# Recognition of dihydrofolate reductase by a helical minibinder

This site on dihydrofolate reductase presents a mixed chemical problem. Methionine, leucine and aromatic side chains lie among charged groups and loops with exposed backbone. A binder has to cover the nonpolar surface while offering partners to any polar groups that it takes away from water. The candidate here is a 71-residue minibinder that approaches mainly with its second and third helices.

Target sequence: MSELNLIWAEDLNGWIGKDNTIPWHVSADMKHFKTKTTGHPIIMGRKTFTSLGNKPLPKRENIVLTNQNIDVEGVKVVHSLVAFKEYLKSNPDEYFVIGGATIYQQLLPMATKLTRTVINKQIVGDTKMPTIDYDRWHLVNYNNYEKDDQLICRFEEWELNV

Starting binder sequence: HKTPLEKLEELKEELKKEAENGEVSKEKQREYFILKFMVYESADEKDPEIKKALKVLDEIFEIIEEVKRKQ

Folding the sequences together gives this model.
Amino acid sequence: MSELNLIWAEDLNGWIGKDNTIPWHVSADMKHFKTKTTGHPIIMGRKTFTSLGNKPLPKRENIVLTNQNIDVEGVKVVHSLVAFKEYLKSNPDEYFVIGGATIYQQLLPMATKLTRTVINKQIVGDTKMPTIDYDRWHLVNYNNYEKDDQLICRFEEWELNV
Amino acid sequence: HKTPLEKLEELKEELKKEAENGEVSKEKQREYFILKFMVYESADEKDPEIKKALKVLDEIFEIIEEVKRKQ
């Protein structure tokens, strides 16, 4: 059975973005994202694909869930949630959902894992994750990343309660 | 044609010019993000070109943050 793992980073106020950008520069989170997702299929919306430069990320199956056609080598386009669910059945794997907010909203009901980075900053953003009822989840692992004795971010892994 | 490092050096100079006027455009910030992902996804940190690109990424962020602190 396929698993969906939502991966994202947010600040202390829950903001995940501003003006279609990420308003922090945290090298550890960039490396963490690469480490977690490499070798796994990733699923994203059209806006997120555009924000990555309209090119697939290497060493990962790149899936874009959109009504639009995308004619880019190395990208699989899925045009509906129904088609995506059938794809998951036919292709068992652990999928990482990498955004944006609309895609997180659509796929959260199917998620079994969360990979959340909490950036130790307070910014003014415009985009948040959908509301997550954390009473239905349990924290299975976390790691604080510090630099020069300052907390930079916390990497968290959550699993859906059985 | 241009390498990620060459693109980053050009972007840094363009942002320096914008910063002289107290501005950093959203378009240049989006370009920065794209290049940042390209560098981190391609990174062999032992590659001298990649080491230089990582330094330029830090420099660009400081230019952007300096402008935002003055706003």
């Amino acid at each position: 059975m396929s698993e969906l793992n939502l991966i994202w980073a947010e600040d202390l106020n829950g903001w995940i973005g501003k003006d279609n950008t990420i308003p922090w520069h945290v090298s550890a989170d960039m490396k963490h994202f690469k480490t977690k997702t490499t070798g796994h299929p990733i699923i994203m919306g059209r806006k997120t694909f555009t924000s990555l430069g309209n090119k697939p990320l290497p060493k990962r199956e790149n899936i874009v869930l959109t009504n639009q056609n995308i004619d880019v080598e190395g990208v699989k386009v899925v045009h509906s949630l129904v088609a995506f669910k059938e794809y998951l059945k036919s292709n068992p794997d652990e999928y990482f959902v990498i955004g944006g907010a609309t895609i997180y909203q659509q796929l959260l009901p199917m998620a079994t894992k969360l990979t959340r980075t909490v950036i130790n900053k307070q910014i003014v953003g415009d985009t948040k994750m959908p509301t997550i009822d954390y009473d239905r989840w349990h924290l299975v692992n976390y790691n604080n990343y510090e630099k020069d004795d300052q907390l930079i971010c916390r990497f968290e892994e959550w699993e859906l309660n059985v | 044609h241009k390498t990620p490092l060459e693109k980053l050096e050009e972007l840094k100079e363009e942002l320096k010019k914008e910063a002289e006027n107290g501005e950093v455009s959203k378009e240049k910030q989006r370009e920065y993000f794209i290049l940042k992902f390209m560098v981190y996804e391609s990174a062999d940190e032992k590659d001298p070109e990649i080491k230089k690109a990582l330094k330029v990424l830090d420099e660009i962020f400081e230019i952007i943050e300096e402008v935002k602190r003055k706003q």

All structures and binding changes described here are computed predictions, not measurements. Edits are always in the binder, and each mutant is made from and compared with the running best, initially the starting design.

(1) Y32H is predicted to impair binding. The tyrosine, on helix 2, only grazes target H25, and the smaller, more polar histidine makes no lasting contact with the target. Binder K36 gains packing against target H25, but evidently this does not compensate. So faint an original contact offers little explanation for the decline, and Y32 stays.

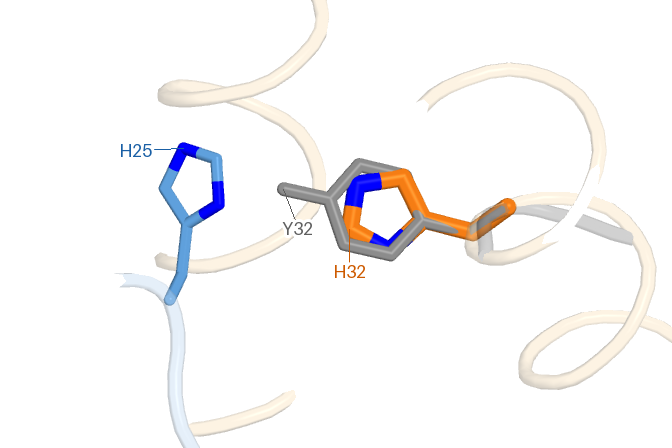
Y32H is shown near target H25, with the old side chain in gray, the new one in orange and the target in blue. Only one of the repeated predictions is pictured each time, with dashes for its possible hydrogen bonds; the text goes by what most predictions agree on, which may be fewer bonds.

(2) With F37S, the modelled interface deteriorates. Binder F37 projects from helix 2 into a hydrophobic patch formed by target M30, F33 and L52, whereas serine merely brushes the methionine and leucine. Binder Y40 picks up a contact with target H25, but the likely cost is a nonpolar surface that a small hydroxyl side chain cannot cover.

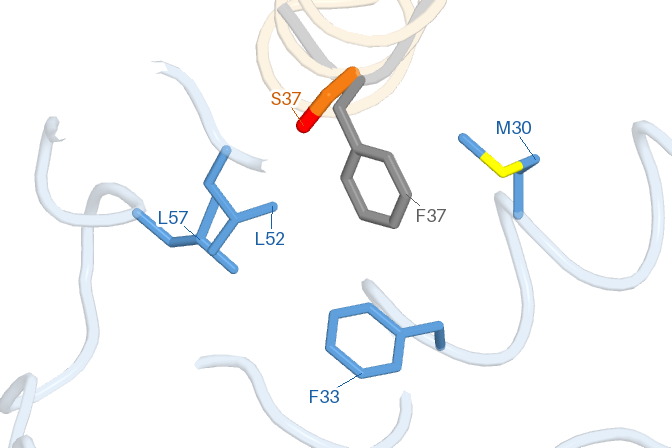
The F37S edit appears with target M30, F33, L52 and L57.

(3) The double mutant I34Q/Y40H underperforms in silico. On helix 2, Q34 keeps the isoleucine's contact with target G53 and adds a hydrogen bond to the backbone of target T50. Further along, Y40 lies against target S27, M30 and K31 and makes a backbone hydrogen bond with target K34. H40 keeps the serine and methionine contacts and hydrogen-bonds to the serine, but loses hold of both lysines. The salt bridge from binder K26 to target D19 also disappears, as does the packing of binder E41 against target P58. The new hydrogen bonds apparently do not repay these losses, though neither edit can be blamed alone.

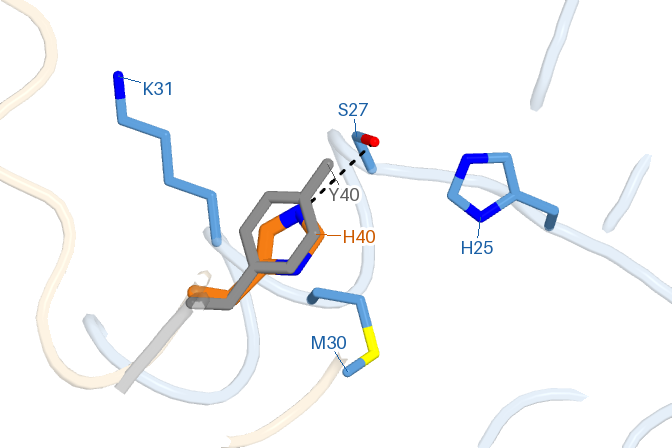
Y40H is drawn with target H25, S27, M30 and K31.

(4) Y40S is predicted to destabilize the complex severely. The binder can no longer be placed on the target with confidence, so there are no new contacts to read. Serine retains a hydroxyl but lacks the tyrosine's ring and reach, which suggests that the broad surface laid across target S27, M30 and K31 is what matters.

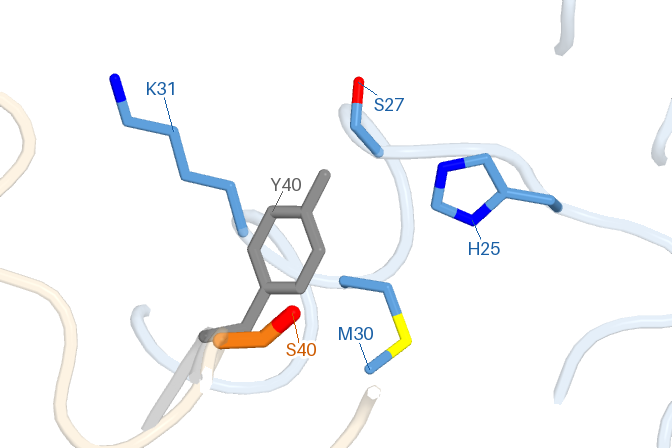
Target H25, S27, M30 and K31 are shown around the Y40S edit.

(5) I34E/K36Q makes the modelled interface deteriorate sharply, leaving no reliable bound arrangement. In the running best, binder I34 rests on target G53, while binder K36 hydrogen-bonds to target H25 and lies against target M30. Glutamate may bring a poorly solvated charge against the target loop, and glutamine is shorter than lysine and uncharged. Either or both could be responsible.

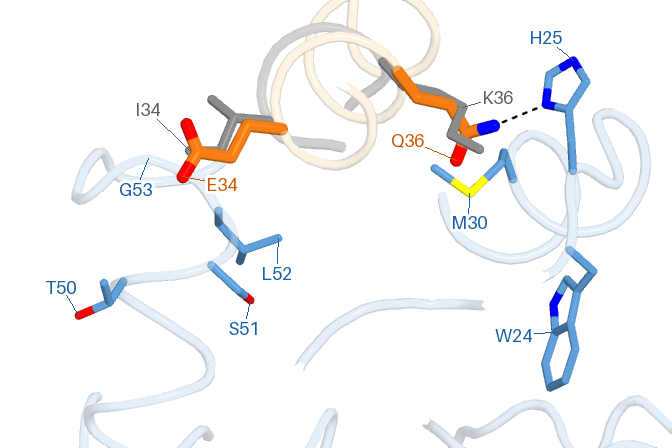
I34E and K36Q appear with target W24, H25, M30 and T50 through G53.

(6) K26I/E41K underperforms by a wide margin in silico, and its placement on the target is uncertain. Each edit removes a salt bridge from helix 2: binder K26 pairs with target D19 near one end, and binder E41 with target R60 near the other. Isoleucine cannot form an ion pair, and lysine would face the arginine with a like charge. Lost charge complementarity is a plausible cause, although this mutant does not separate the two sites.

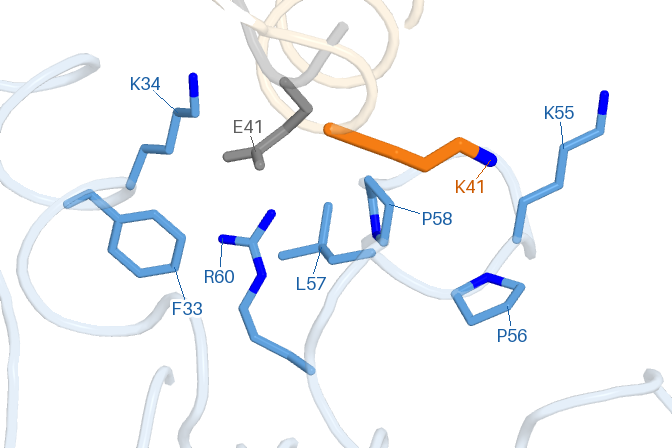
E41K is shown with target F33, K34, K55 through P58, and R60.

(7) L57I is predicted to improve binding. This helix 3 position sits at the edge of the interface, where leucine and isoleucine alike only skim target H25. The visible change lies elsewhere, as binder Y40 now packs against that histidine. Moving the side-chain branch closer to the backbone may adjust how the helices sit, but the direct contacts do not explain the gain. The mutant becomes the running best.

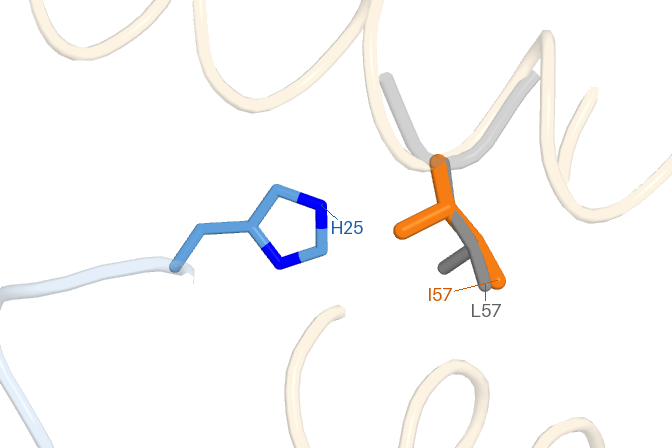
The L57I edit is drawn beside target H25.

(8) Y32F is predicted to destabilize the complex. Removing just the hydroxyl ends the light contact with target H25, as histidine did in mutant 1. Both results suggest that the full length of tyrosine, or its hydroxyl, is useful here, although so marginal a contact leaves the reason unclear.

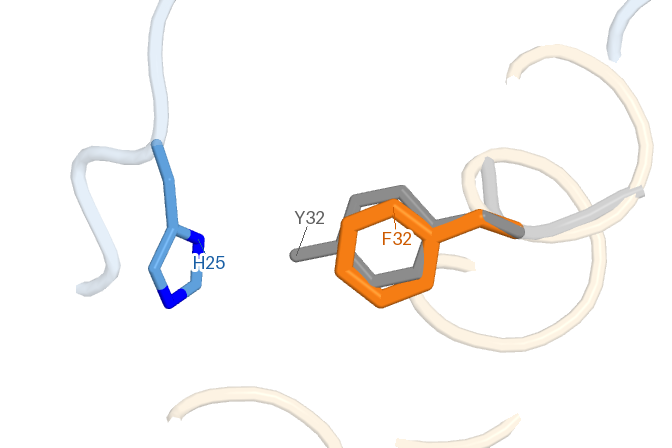
Y32F is shown together with target H25.

(9) A43G/F61W outperforms the running best in silico. In the loop after helix 2, A43 hardly reaches target K34, whereas G43 forms a backbone hydrogen bond with it, perhaps because glycine allows conformations that alanine disfavors. On helix 3, W61 meets target W24 and H25 as the phenylalanine did, but with a larger ring system. Binder Y40 gives up its contact with target H25. Either edit could supply the gain, and both are carried forward with L57I.

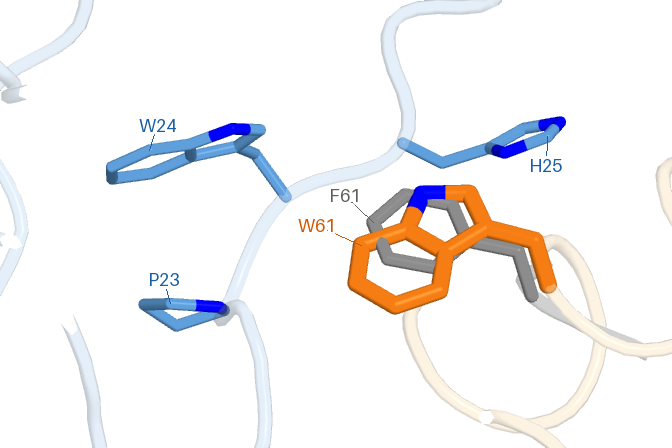
F61W appears alongside target P23, W24 and H25.

(10) For F33Y/Y40H, the modelled interface deteriorates. Binder F33, on helix 2, lies against target T21, I22 and S51, and tyrosine loses the serine contact. H40 keeps the backbone hydrogen bond to target K34 this time, but again fails to pack against target K31. Binder K36 gains contact with target M30. The result fits a preference for a large ring at binder position 40, though histidine is never tested there alone.

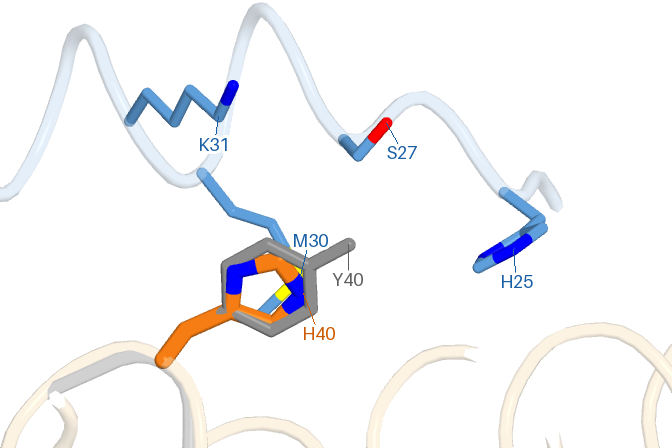
The Y40H edit is seen among target H25, S27, M30 and K31.

(11) I34N/K36L is predicted to impair binding greatly. In the running best, I34 packs against target L52 and G53, a loop that asparagine only brushes. L36 makes nonpolar contact with target H25 and M30 but cannot reproduce the lysine's hydrogen bond to the histidine, and binder D58 loses its own bond to that residue. Binder R30 also parts from target T21 and binder F37 from target F33, while binder E41 gains target P58. Together the edits seem to mismatch both surfaces, offering an amide where hydrocarbon fits and hydrocarbon where a polar partner fits.

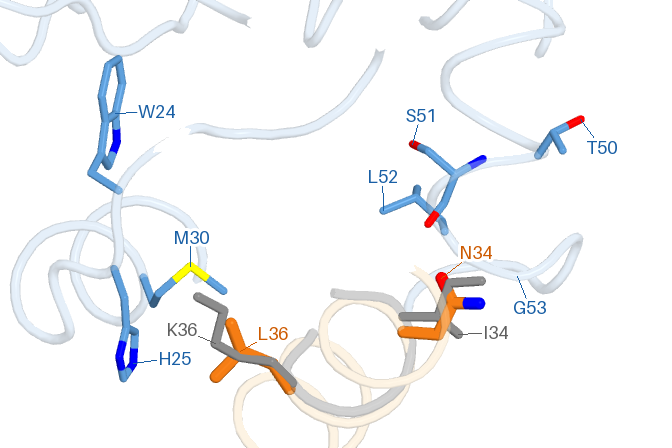
I34N and K36L are drawn with target W24, H25, M30 and T50 through G53.

(12) R30K/E41V underperforms in silico. On helix 2, R30 hydrogen-bonds to the backbone of target D19 and rests on target T21, while lysine keeps just a trace of the latter contact. V41 still packs against target F33 and K34, but loses target L57 and the hydrogen bond to target K34, and a backbone hydrogen bond replaces the salt bridge to target R60. Binder K36, M38 and S42 gain packing, yet binder F37 leaves target M30 and binder Y40 loses its bond to target K34. The added packing appears to be a poor substitute for what is lost.

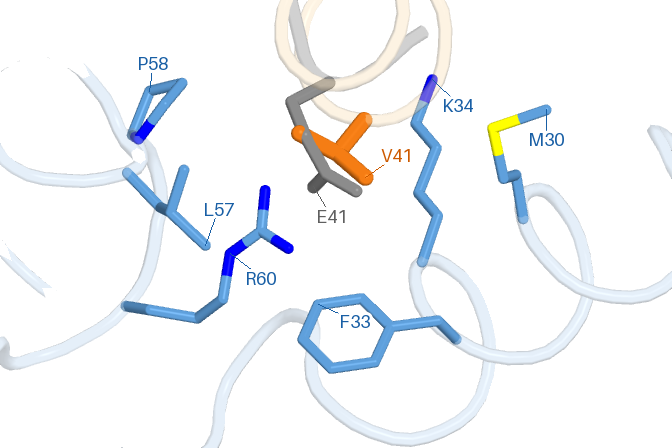
E41V is shown with target M30, F33, K34, L57, P58 and R60.

(13) Y32V/I34A is predicted to destabilize the complex. Valine has no persistent target contact, and alanine keeps target L52 but no longer reaches target G53. Binder Y40 gains contact with target H25, while binder K7 comes close to the like charge of target K55. Reduced packing and repulsion may both contribute, and the earlier edits at binder position 32 caution against blaming alanine alone.

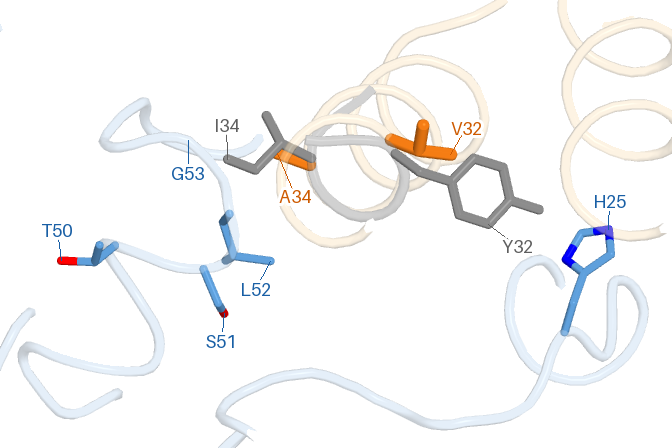
Y32V and I34A appear with target H25 and T50 through G53.

(14) With W61K, the modelled interface deteriorates drastically. The tryptophan's packing against target W24 and H25 vanishes, and lysine finds no steady partner. The effects extend to helix 2: binder K36 switches its hydrogen bond from target H25 to target S27, binder F33 gains target H25 and M30, and binder K26 and I34 lose packing against target D19 and L52, respectively. A ring on helix 3 thus probably helps to position the whole binder.

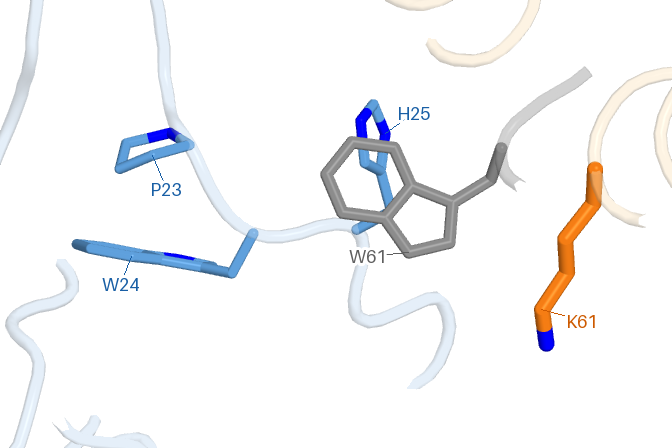
The W61K edit is drawn next to target P23, W24 and H25.

(15) E41K, now on its own, is predicted to impair binding severely, and no dependable model of the complex results. The glutamate packs against target F33, K34 and L57, makes a backbone hydrogen bond with that lysine and pairs with target R60. Reversing its charge would put a cation between basic target residues. This edit could by itself account for mutant 6, so the importance of binder K26 remains open.

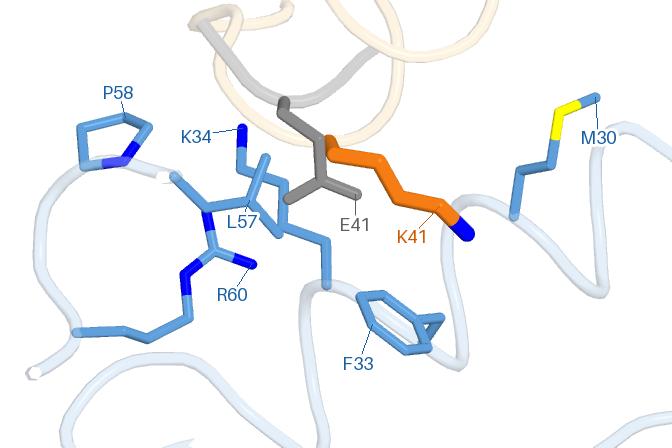
Target M30, F33, K34, L57, P58 and R60 are shown around E41K.

(16) R30K alone leaves predicted binding essentially unchanged. Lysine gives up the hydrogen bond to the backbone of target D19 and only lightly touches that residue and target T21. The arginine's contacts therefore seem dispensable, which points to E41V as the main liability in mutant 12. With no gain, the running best keeps R30.

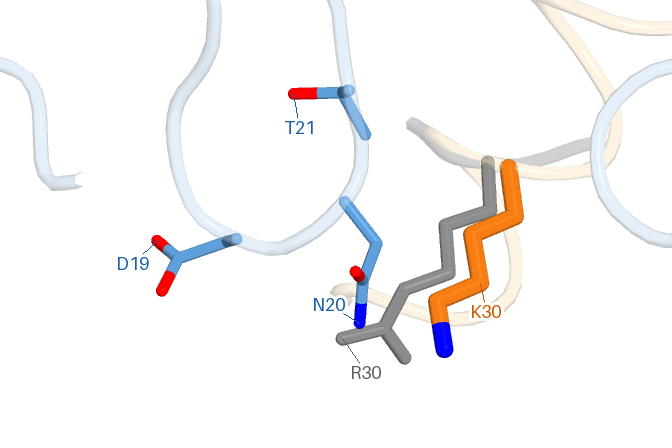
R30K appears beside target D19, N20 and T21.

(17) F33N/E45Y performs about as well as the running best in silico. N33 retains only glancing contact with target T21 and I22, and binder R30 slips off target T21. In the binder's loop, Y45 replaces a salt bridge to target K31 with packing against the same lysine. Both positions may be tolerant, or a gain at one may offset a loss at the other. Neither edit is kept.

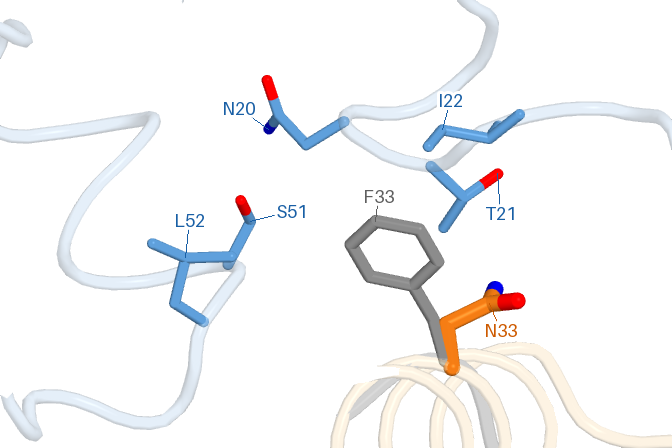
F33N is shown with target N20, T21, I22, S51 and L52.

(18) Y32R/G43R is predicted to destabilize the complex strongly, leaving the bound geometry unresolved. The mutant removes both the tyrosine near target H25 and the glycine that hydrogen-bonds to target K34. An arginine in the loop could restrict the backbone and bring positive charge near target K31 and K34, but its effect cannot be separated from that of Y32R.

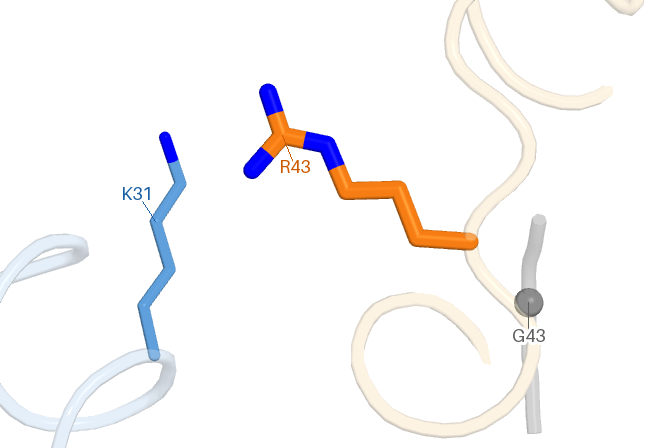
The G43R edit is drawn with target K31.

The overall best design is mutant 9, which carries A43G/L57I/F61W. It far outperforms the starting design in silico, and its interface is predicted with confidence.

Final binder sequence: HKTPLEKLEELKEELKKEAENGEVSKEKQREYFILKFMVYESGDEKDPEIKKALKVIDEIWEIIEEVKRKQ

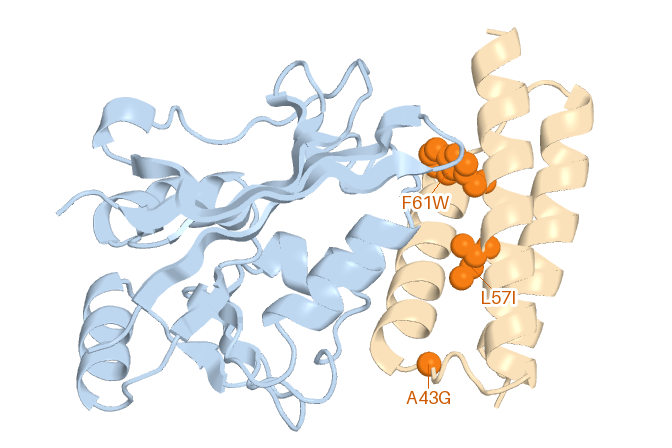
The final complex is shown with the target in pale blue, the binder in pale orange and the A43G, L57I and F61W edits as orange spheres.

The predictions favor a binder that combines aromatic packing with well-placed polar partners. On helix 2, F37 covers the hydrophobic patch of target I22, M30, F33 and L52, Y40 spans target S27, M30 and K31, and an acidic residue at position 41 pairs with target R60. On helix 3, a large aromatic residue at position 61 meets target W24 and H25. Evidence from paired edits, which is less direct, supports a branched nonpolar side chain at binder position 34, a lysine at 36 to hydrogen-bond with target H25, and a glycine at 43 beside target K34. Binder Y32 and I57 are preferred for reasons their contacts do not reveal, while position 30 accepts lysine and positions 33 and 45 tolerate at least one joint change. The predictions weigh against shrinking binder positions 37 or 40 to a small polar residue, replacing the ring at 61 with a flexible cation, and placing positive charge opposite target K34 and R60.